Engineer: The target is a putative auto-transporter adhesin head GIN domain-containing protein from Flavobacterium, possibly just one domain of it. The site spans several strands and their neighboring loops, and the binder is a 64-residue minibinder.

Target sequence: MNKVFQFITVLLFSVSTVAQKSKTLSLTDFSKIEVFDRITLVLVPANETKAEISGAYQNEVTLVQKNDVLKIRMPLKKLLDGEFTKVILHYKNITRVEANEGSSVSNTDVLQGQNIDFEAKEGAEIRINTELDFAKSRATTGGIIVLAGRAAVQEISIGTGGRFEGKDLQTEETTVTITTGGNAQVKASETVNAKVRAGGTIEVYGNPKNLNETRVLGGTIVRK

Starting binder: DSPVDRMYKKEYKEAKVYLPEVKAEIRVLARKIKKGEASEEEVAYYFKLLELAPRIKRMMERLQ

A model of the two together, with the target as the first chain:
Amino acid sequence: MNKVFQFITVLLFSVSTVAQKSKTLSLTDFSKIEVFDRITLVLVPANETKAEISGAYQNEVTLVQKNDVLKIRMPLKKLLDGEFTKVILHYKNITRVEANEGSSVSNTDVLQGQNIDFEAKEGAEIRINTELDFAKSRATTGGIIVLAGRAAVQEISIGTGGRFEGKDLQTEETTVTITTGGNAQVKASETVNAKVRAGGTIEVYGNPKNLNETRVLGGTIVRK
Amino acid sequence: DSPVDRMYKKEYKEAKVYLPEVKAEIRVLARKIKKGEASEEEVAYYFKLLELAPRIKRMMERLQ
């Protein structure tokens, strides 16, 4: 028998992951989410309100509920250790998603609703497929928001190196403002109101019937 | 005071103690790096603490 073949077979069998059990927490109903500290959050629509937590630091994750806000964060001594922590969040209704401090939020299904606010800041990222009447997005301090699907009307605010990627988000009307650098990609069939105050780039998709541009202290607004 | 408010107050007090300790360690490591005496692990830890200090400060500001 060839020693090389046996060695390769042993290597394949030696590749294993250490599976850690997840834990499940029942939650009271919430409509607003704030996630922090490099935690990965996955949104799943459900009939029960609960969180399924996994990863190396799953026992350190702190879920705090006050009013209709669910805050998901790491404790003081573990603020930079959330990177390998995943929370699968089962929700009934969402009106706001806020990602902070390098955290990430995604979904596997379409997030449906009337009005939803998205905010990403401090290097955090939101990536969501949507079907909405109205979407409001704010990205600052290196925050990134990626929306796909549909929103009839959207409003976008970009500051301090924020980024909005919405070339796959079908809208009728989009209003977008960049105040202090950053980038926005938007798609609209009817109207885009685009304003750049102090540098930045707005890329306009969808060949809207009306494009209203304002540049205060430079910046770029281009049709794609 | 709600239980959440008491938790935030406790966390703020802990951060007031922890932040100066982080800053002191940054100073110790900075001196070792300047002397060329820091290990690769100590250099990595130094940069981790440089990220951690302002994050603690932002957390304290949110809890005020």
């Amino acid at each position: 028998m060839n020693k090389v073949f046996q060695f390769i077979t042993v290597l394949l069998f030696s590749v294993s992951t250490v599976a850690q059990k997840s834990k499940t927490l029942s939650l009271t109903d919430f409509s607003k989410i704030e996630v922090f500290d490099r935690i990965t959050l996955v949104l799943v629509p459900a009939n029960e309100t609960k969180a399924e937590i996994s990863g190396a630091y799953q026992n350190e994750v702190t879920l705090v509920q006050k009013n209709d806000v669910l805050k998901i964060r790491m404790p003081l001594k573990k603020l930079l250790d959330g990177e390998f922590t995943k929370v699968i969040l089962h929700y009934k209704n969402i009106t706001r998603v806020e990602a902070n401090e390098g955290s990430s939020v995604s979904n596997t299904d379409v997030l449906q609703g009337q009005n939803i606010d998205f905010e990403a800041k401090e290097g955090a990222e939101i990536r969501i497929n949507t079907e909405l009447d109205f979407a409001k997005s704010r990205a600052t301090t290196g925050g990134i928001i990626v929306l796909a699907g549909r929103a009839a009307v959207q409003e976008i605010s970009i500051g301090t190196g924020g980024r909005f990627e919405g070339k796959d988000l079908q809208t009728e009307e989009t209003t977008v403002t960049i105040t202090t650098g950053g980038n926005a990609q938007v798609k609209a069939s009817e109207t885009v109101n685009a304003k750049v105050r102090a540098g930045g780039t707005i890329e306009v998709y969808g060949n809207p019937k009306n494009l209203n541009e304002t540049r205060v202290l430079g910046g770029t607004i281009v049709r794609k | 005071d709600s239980p959440v408010d008491r938790m935030y107050k406790k966390e703020y007090k802990e951060a007031k103690v922890y932040l100066p300790e982080v800053k002191a360690e940054i100073r110790v490591l900075a001196r070792k790096i300047k002397k060329g005496e820091a290990s690769e692990e100590e250099v990595a830890y130094y940069f981790k603490l440089l990220e951690l200090a302002p994050r603690i400060k932002r957390m304290m500001e949110r809890l005020q």

How do they meet?

Analyst: Every structure and outcome here is computed, and none has been checked by experiment. The binder's first helix lies along the target's V64, K66, R73 and L76. Its second covers the target's L76, L79 and L80, and pairs charges with R38, D81, E101 and E122.

Engineer: What do the binder changes Y8D, P54G and M59R do? Y8 grazes the target's V64, K71 and R73, P54 has no stable contact, and M59 rests on L76 and L79.

Analyst: This variant is predicted to bind far more weakly than the start, with no reliable placement on the target. Glycine may loosen the second helix, or losing the tyrosine ring may hurt, but the effects can't be separated.

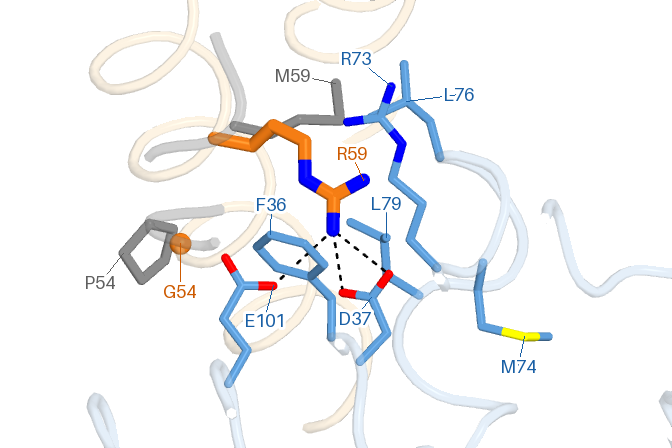
Binder changes M59R and P54G near target D37, R73, L76 and L79, with old side chains gray, new ones orange and target residues blue. Each close-up shows one of several predicted models, with close polar atoms joined by dashes; the text follows the consensus of the predictions, so the two can differ.

Engineer: And M59R with E37K and E61K, again from the start? Neither glutamate holds a contact.

Analyst: Predicted binding is far tighter, making this the current lead. R59 forms a salt bridge with the target's D37, hydrogen-bonds to the M74 backbone and lies against R73 despite their like charges. The new lysines make no steady contact, so arginine's reach toward polar partners is the likeliest explanation, though the shift in overall charge could contribute.

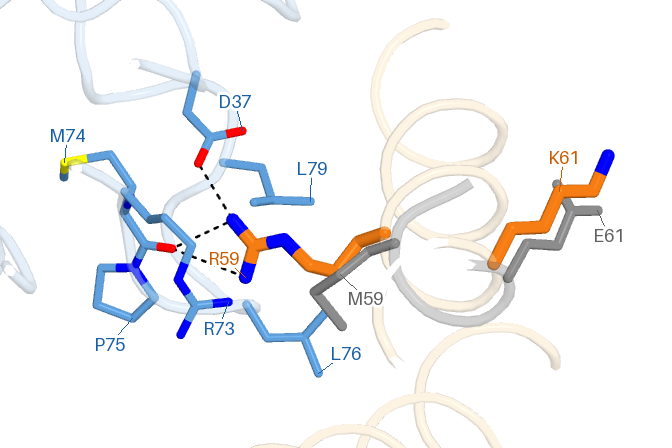
M59R and E61K, with target D37, R73 and M74.

Engineer: From that lead, what about V4L, Y18Q and L63Y? V4 sits on the target's V64, Y18 on L76 and K77, and L63 just brushes R73.

Analyst: The variant is expected to bind much more weakly, and its position is uncertain. Glutamine may cover L76 less well than a ring, or the larger residues at 4 and 63 may crowd the fit.

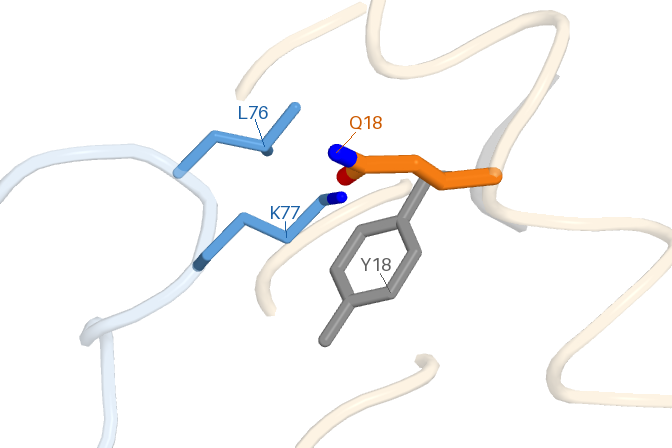
Y18Q laid onto the lead's pose, beside target L76 and K77.

Engineer: How about D5E, L52I and R62K? D5 pairs with the target's K66, and L52 touches L79 and L80. R62 lies on F36 and bridges to E101 and E122, close to K121.

Analyst: Together they weaken predicted binding. E5 loses K66, I52 keeps only L80, and K62 keeps only E122. Each change preserves charge or hydrophobicity, so length and shape seem to matter too. Lysine, for instance, lacks the broad, flat tip that lets arginine span several partners.

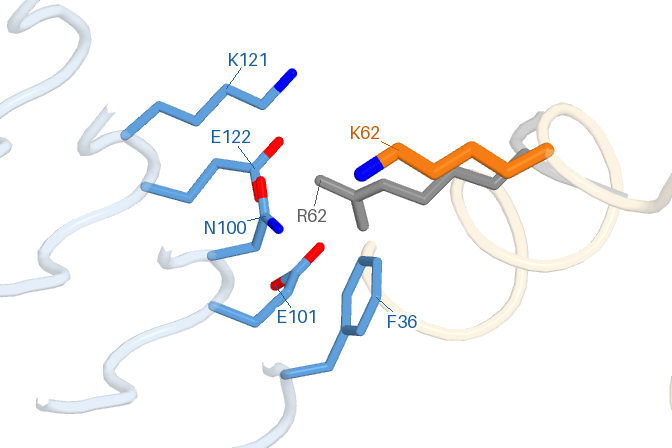
R62K, with target F36, E101 and E122.

Engineer: What follows from E11L, E51D and R59M? E11 pairs with the target's R73, E51 pairs with R38 and touches L80, and R59 engages D37, R73 and M74.

Analyst: Binding is modelled as far weaker, without a dependable pose. Methionine served in the starting design, but here its return comes with a lost acid beside R73 and a shortened one beside R38. The combined cost in charge pairing is probably too high.

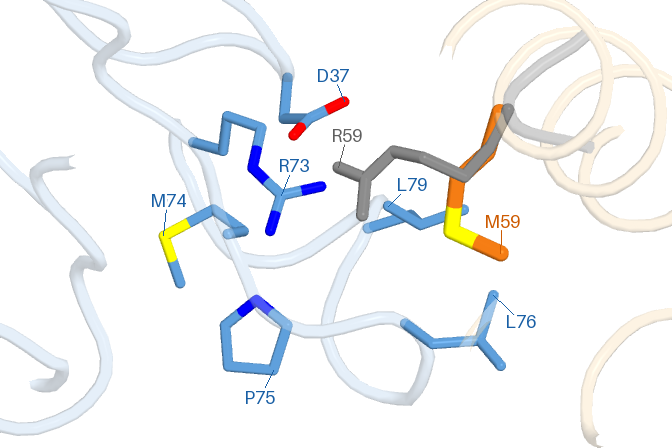
R59M laid onto the lead's pose, near target D37, R73 and M74.

Engineer: Take Y8G, R58Q and R59E. In the lead, Y8 hydrogen-bonds to the target's K71, R58 lies against E101 and E122 and pairs with E101, and R59 pairs with D37.

Analyst: The prediction is much weaker binding, with no clear docking arrangement. Glutamate would face the negative D37, glutamine cannot form a salt bridge, and glycine leaves nothing to reach K71. Any of these could be responsible.

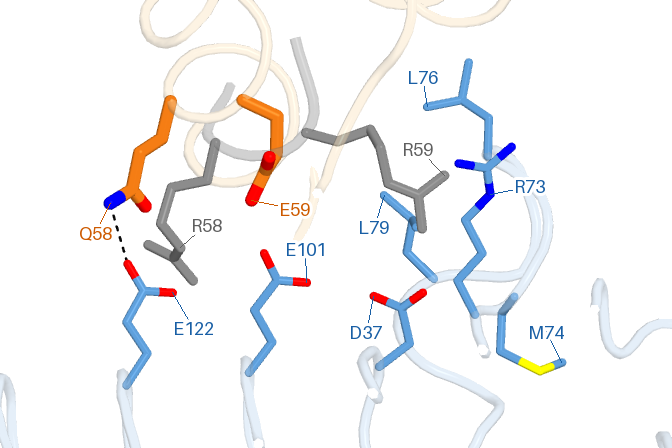
R59E and R58Q, with target D37, R73, E101 and E122.

Engineer: And E11D, R55E and R62Q? E11 pairs with the target's R73, and R62 with E101 and E122. R55 touches L80 and holds E101 by both side chain and backbone, though it sits near the positive R38.

Analyst: This variant should bind far more weakly, by the prediction, and finds no settled position. An acid at 55 might suit R38, but it would probably repel E101 just as position 62 loses its charge.

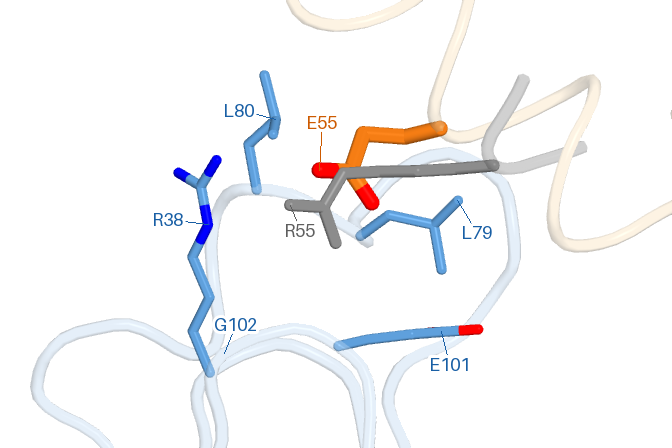
R55E, with target R38, L80 and E101.

Engineer: What about S2F, E14A and K48I? S2 has no lasting contact, E14 skims the target's L76, and K48 now just rests on L80.

Analyst: Computed binding is much weaker, and the placement is unreliable. Such light contacts don't explain so large a loss. Perhaps branched isoleucine fits beside L80 less well than a long, flexible side chain.

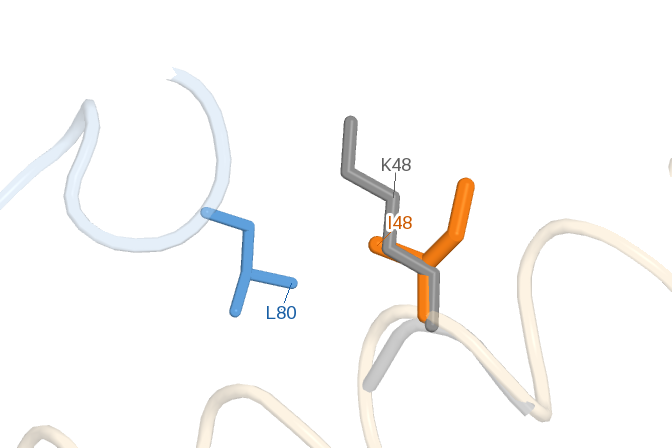
K48I laid onto the lead's pose, beside target L80.

Engineer: How do E11K, L52G and R59Y fare? The old residues meet the target's R73, its L79 and L80, and its D37, R73 and M74, respectively.

Analyst: They are predicted to weaken binding greatly, leaving no trustworthy pose. Lysine would confront R73 with a like charge, glycine strips away the cover for the leucines, and tyrosine offers D37 no opposite charge.

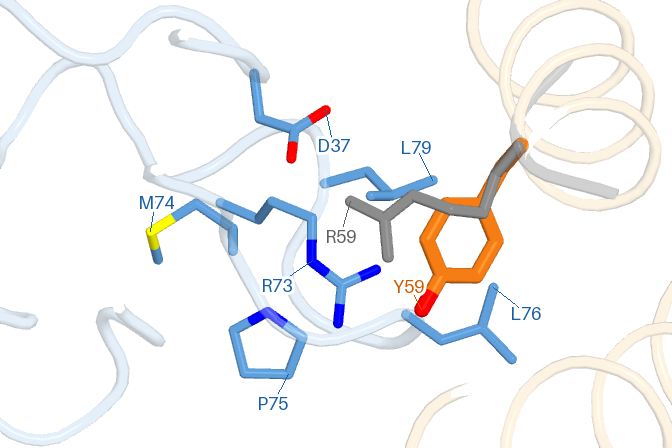
R59Y laid onto the lead's pose, near target D37, R73 and M74.

Engineer: Consider L52M, I56Y and R58N. L52 touches the target's L79 and L80, I56 touches L76, and R58 pairs with E101.

Analyst: Far weaker binding is expected, and the binder's location is unresolved. Tyrosine may be too bulky beside L76, while asparagine is probably too short for E101, as well as uncharged. Methionine's own effect remains unknown.

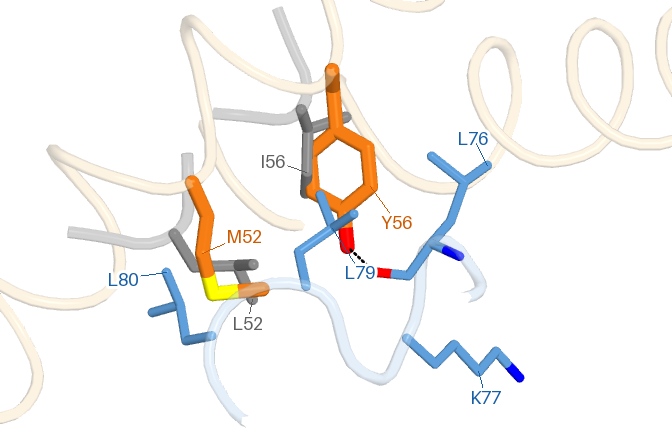
I56Y and L52M, with target L76, L79 and L80.

Engineer: And M7R, K32L and K35S? M7 lies against the target's V64, and neither lysine has a regular partner.

Analyst: The variant is predicted to bind more weakly. R7 only grazes the target's T62 and V64, while binder residues 32 and 35 still hold no contact. Valine likely prefers a nonpolar neighbor, although the distant changes could also matter.

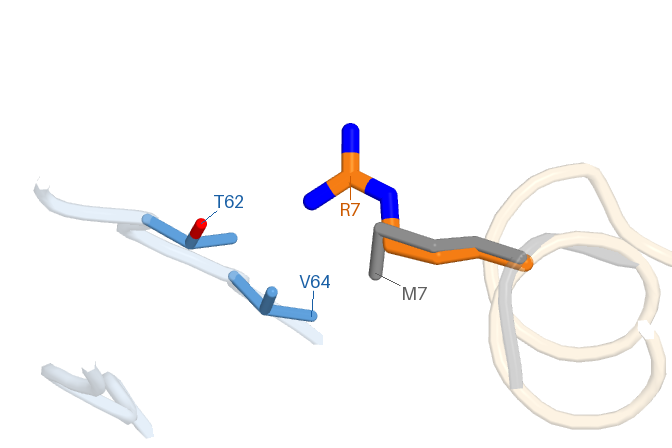
M7R beside target T62 and V64, with the old binder laid onto the new pose.

Engineer: What happens with Y8R, K48I and R55W? Y8 hydrogen-bonds to the target's K71, K48 touches L80, and R55 engages L80 and E101.

Analyst: Predicted binding becomes far weaker, with no convincing pose. Arginine would bring positive charge toward K71, and tryptophan cannot replace the salt bridge to E101. K48I appears again, but never alone, so its share is unclear.

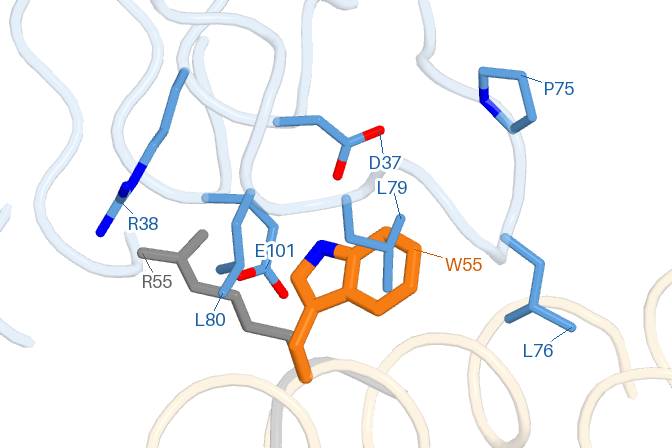
R55W laid onto the lead's pose, near target R38, L80 and E101.

Engineer: How about P20K, A30G and K48R? P20 and A30 make no steady contact, and K48 rests on the target's L80.

Analyst: This one is predicted to bind more tightly and becomes the current lead, retaining K37, R59 and K61. R48 keeps L80 and forms a salt bridge with D81, which lysine has in the start but lacks in the previous lead. Elsewhere, V4 gains the target's K66 and I56 loses L76. Arginine's reach plausibly helps. K20 and G30 still have no partner, though replacing proline might steady the first helix.

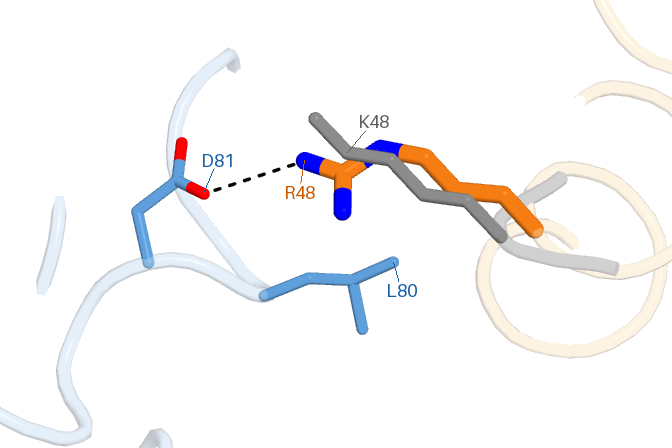
K48R, with target L80 and D81.

Engineer: On that lead, what do E51L, R58M and R62F do? E51 pairs with the target's R38, R58 with E101, and R62 with E101 and E122 while lying on F36.

Analyst: They make modelled binding much weaker. F62 still meets F36, but L51 only brushes L80, and M58 hardly reaches E101 and E122. R55 picks up a salt bridge to D37, evidently too little compensation. Nonpolar side chains seem poorly suited to these charged surroundings.

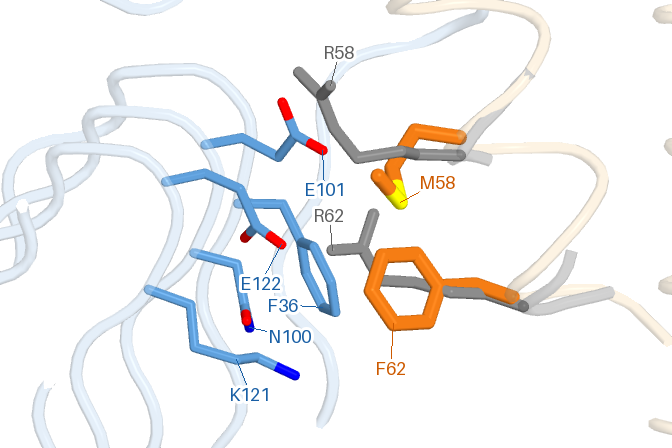
R62F and R58M, with target F36, E101 and E122.

Engineer: And E11T, E14K and R55S? E11 pairs with the target's R73, E14 skims L76, and R55 holds L80 and E101.

Analyst: The variant is expected to bind far more weakly, and no pose is well supported. Threonine and serine are short and neutral, so they probably forfeit the charge pairing on both helices.

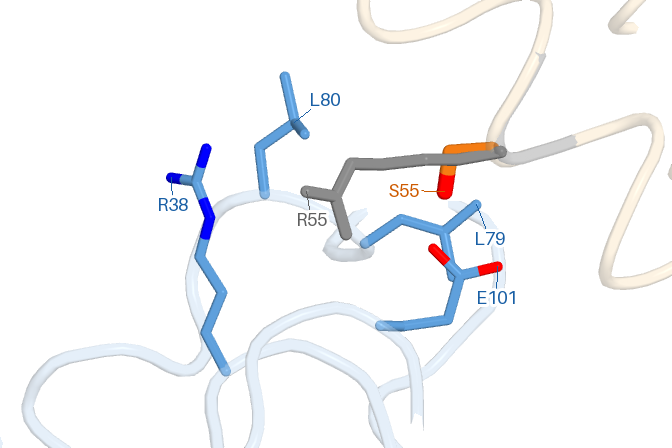
R55S laid onto the lead's pose, near target R38, L80 and E101.

Engineer: What about E14R, E51P and R62Q? E14 lightly touches the target's L76, E51 meets R38 and L80, and R62 spans F36, E101 and E122.

Analyst: Here the prediction is much weaker binding, with the placement in doubt. Proline may distort the second helix besides removing R38's partner, and glutamine gives up the charge facing E101 and E122.

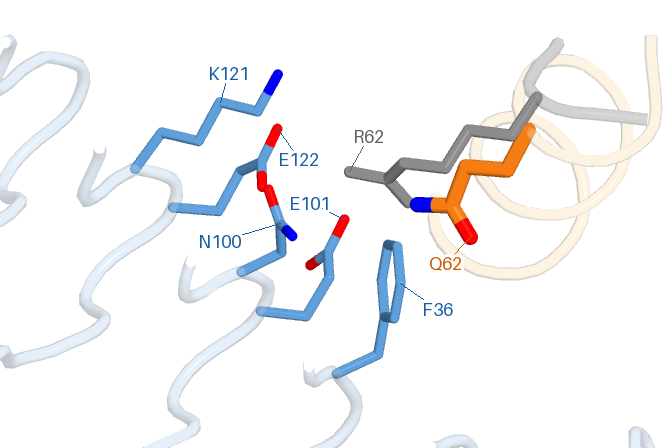
R62Q, with target F36, E101 and E122.

Engineer: Which design comes out best overall?

Analyst: The one carrying P20K, A30G, E37K, K48R, M59R and E61K. It has a confidently modelled interface and is predicted to bind far more tightly than the start.

Its sequence: DSPVDRMYKKEYKEAKVYLKEVKAEIRVLGRKIKKGKASEEEVAYYFRLLELAPRIKRRMKRLQ

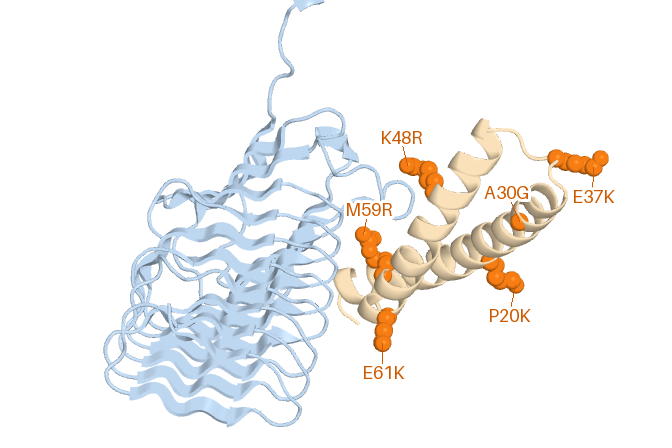
The whole final complex, with the target pale blue, the binder pale orange and side chains that differ from the start as orange spheres.

Engineer: So what does this target want from a binder?

Analyst: The changes come in groups, so individual preferences are inferences. The predictions favor arginines along the binder's second helix: 48 for the target's D81, 55 and 58 for E101, 59 for D37 and the M74 backbone, and 62 for F36, E101 and E122. They favor binder acids D5, E11 and E51 opposite the target's K66, R73 and R38.

For packing, they favor binder V4, M7 and Y8 against the target's V64, with Y8 also hydrogen-bonding to K71. Binder A15 and Y18 cover L76, and L52 covers L79 and L80. They argue against neutralizing or reversing the paired charges, putting glycine or proline at contact positions, and assuming that a similar side chain will fit just as well.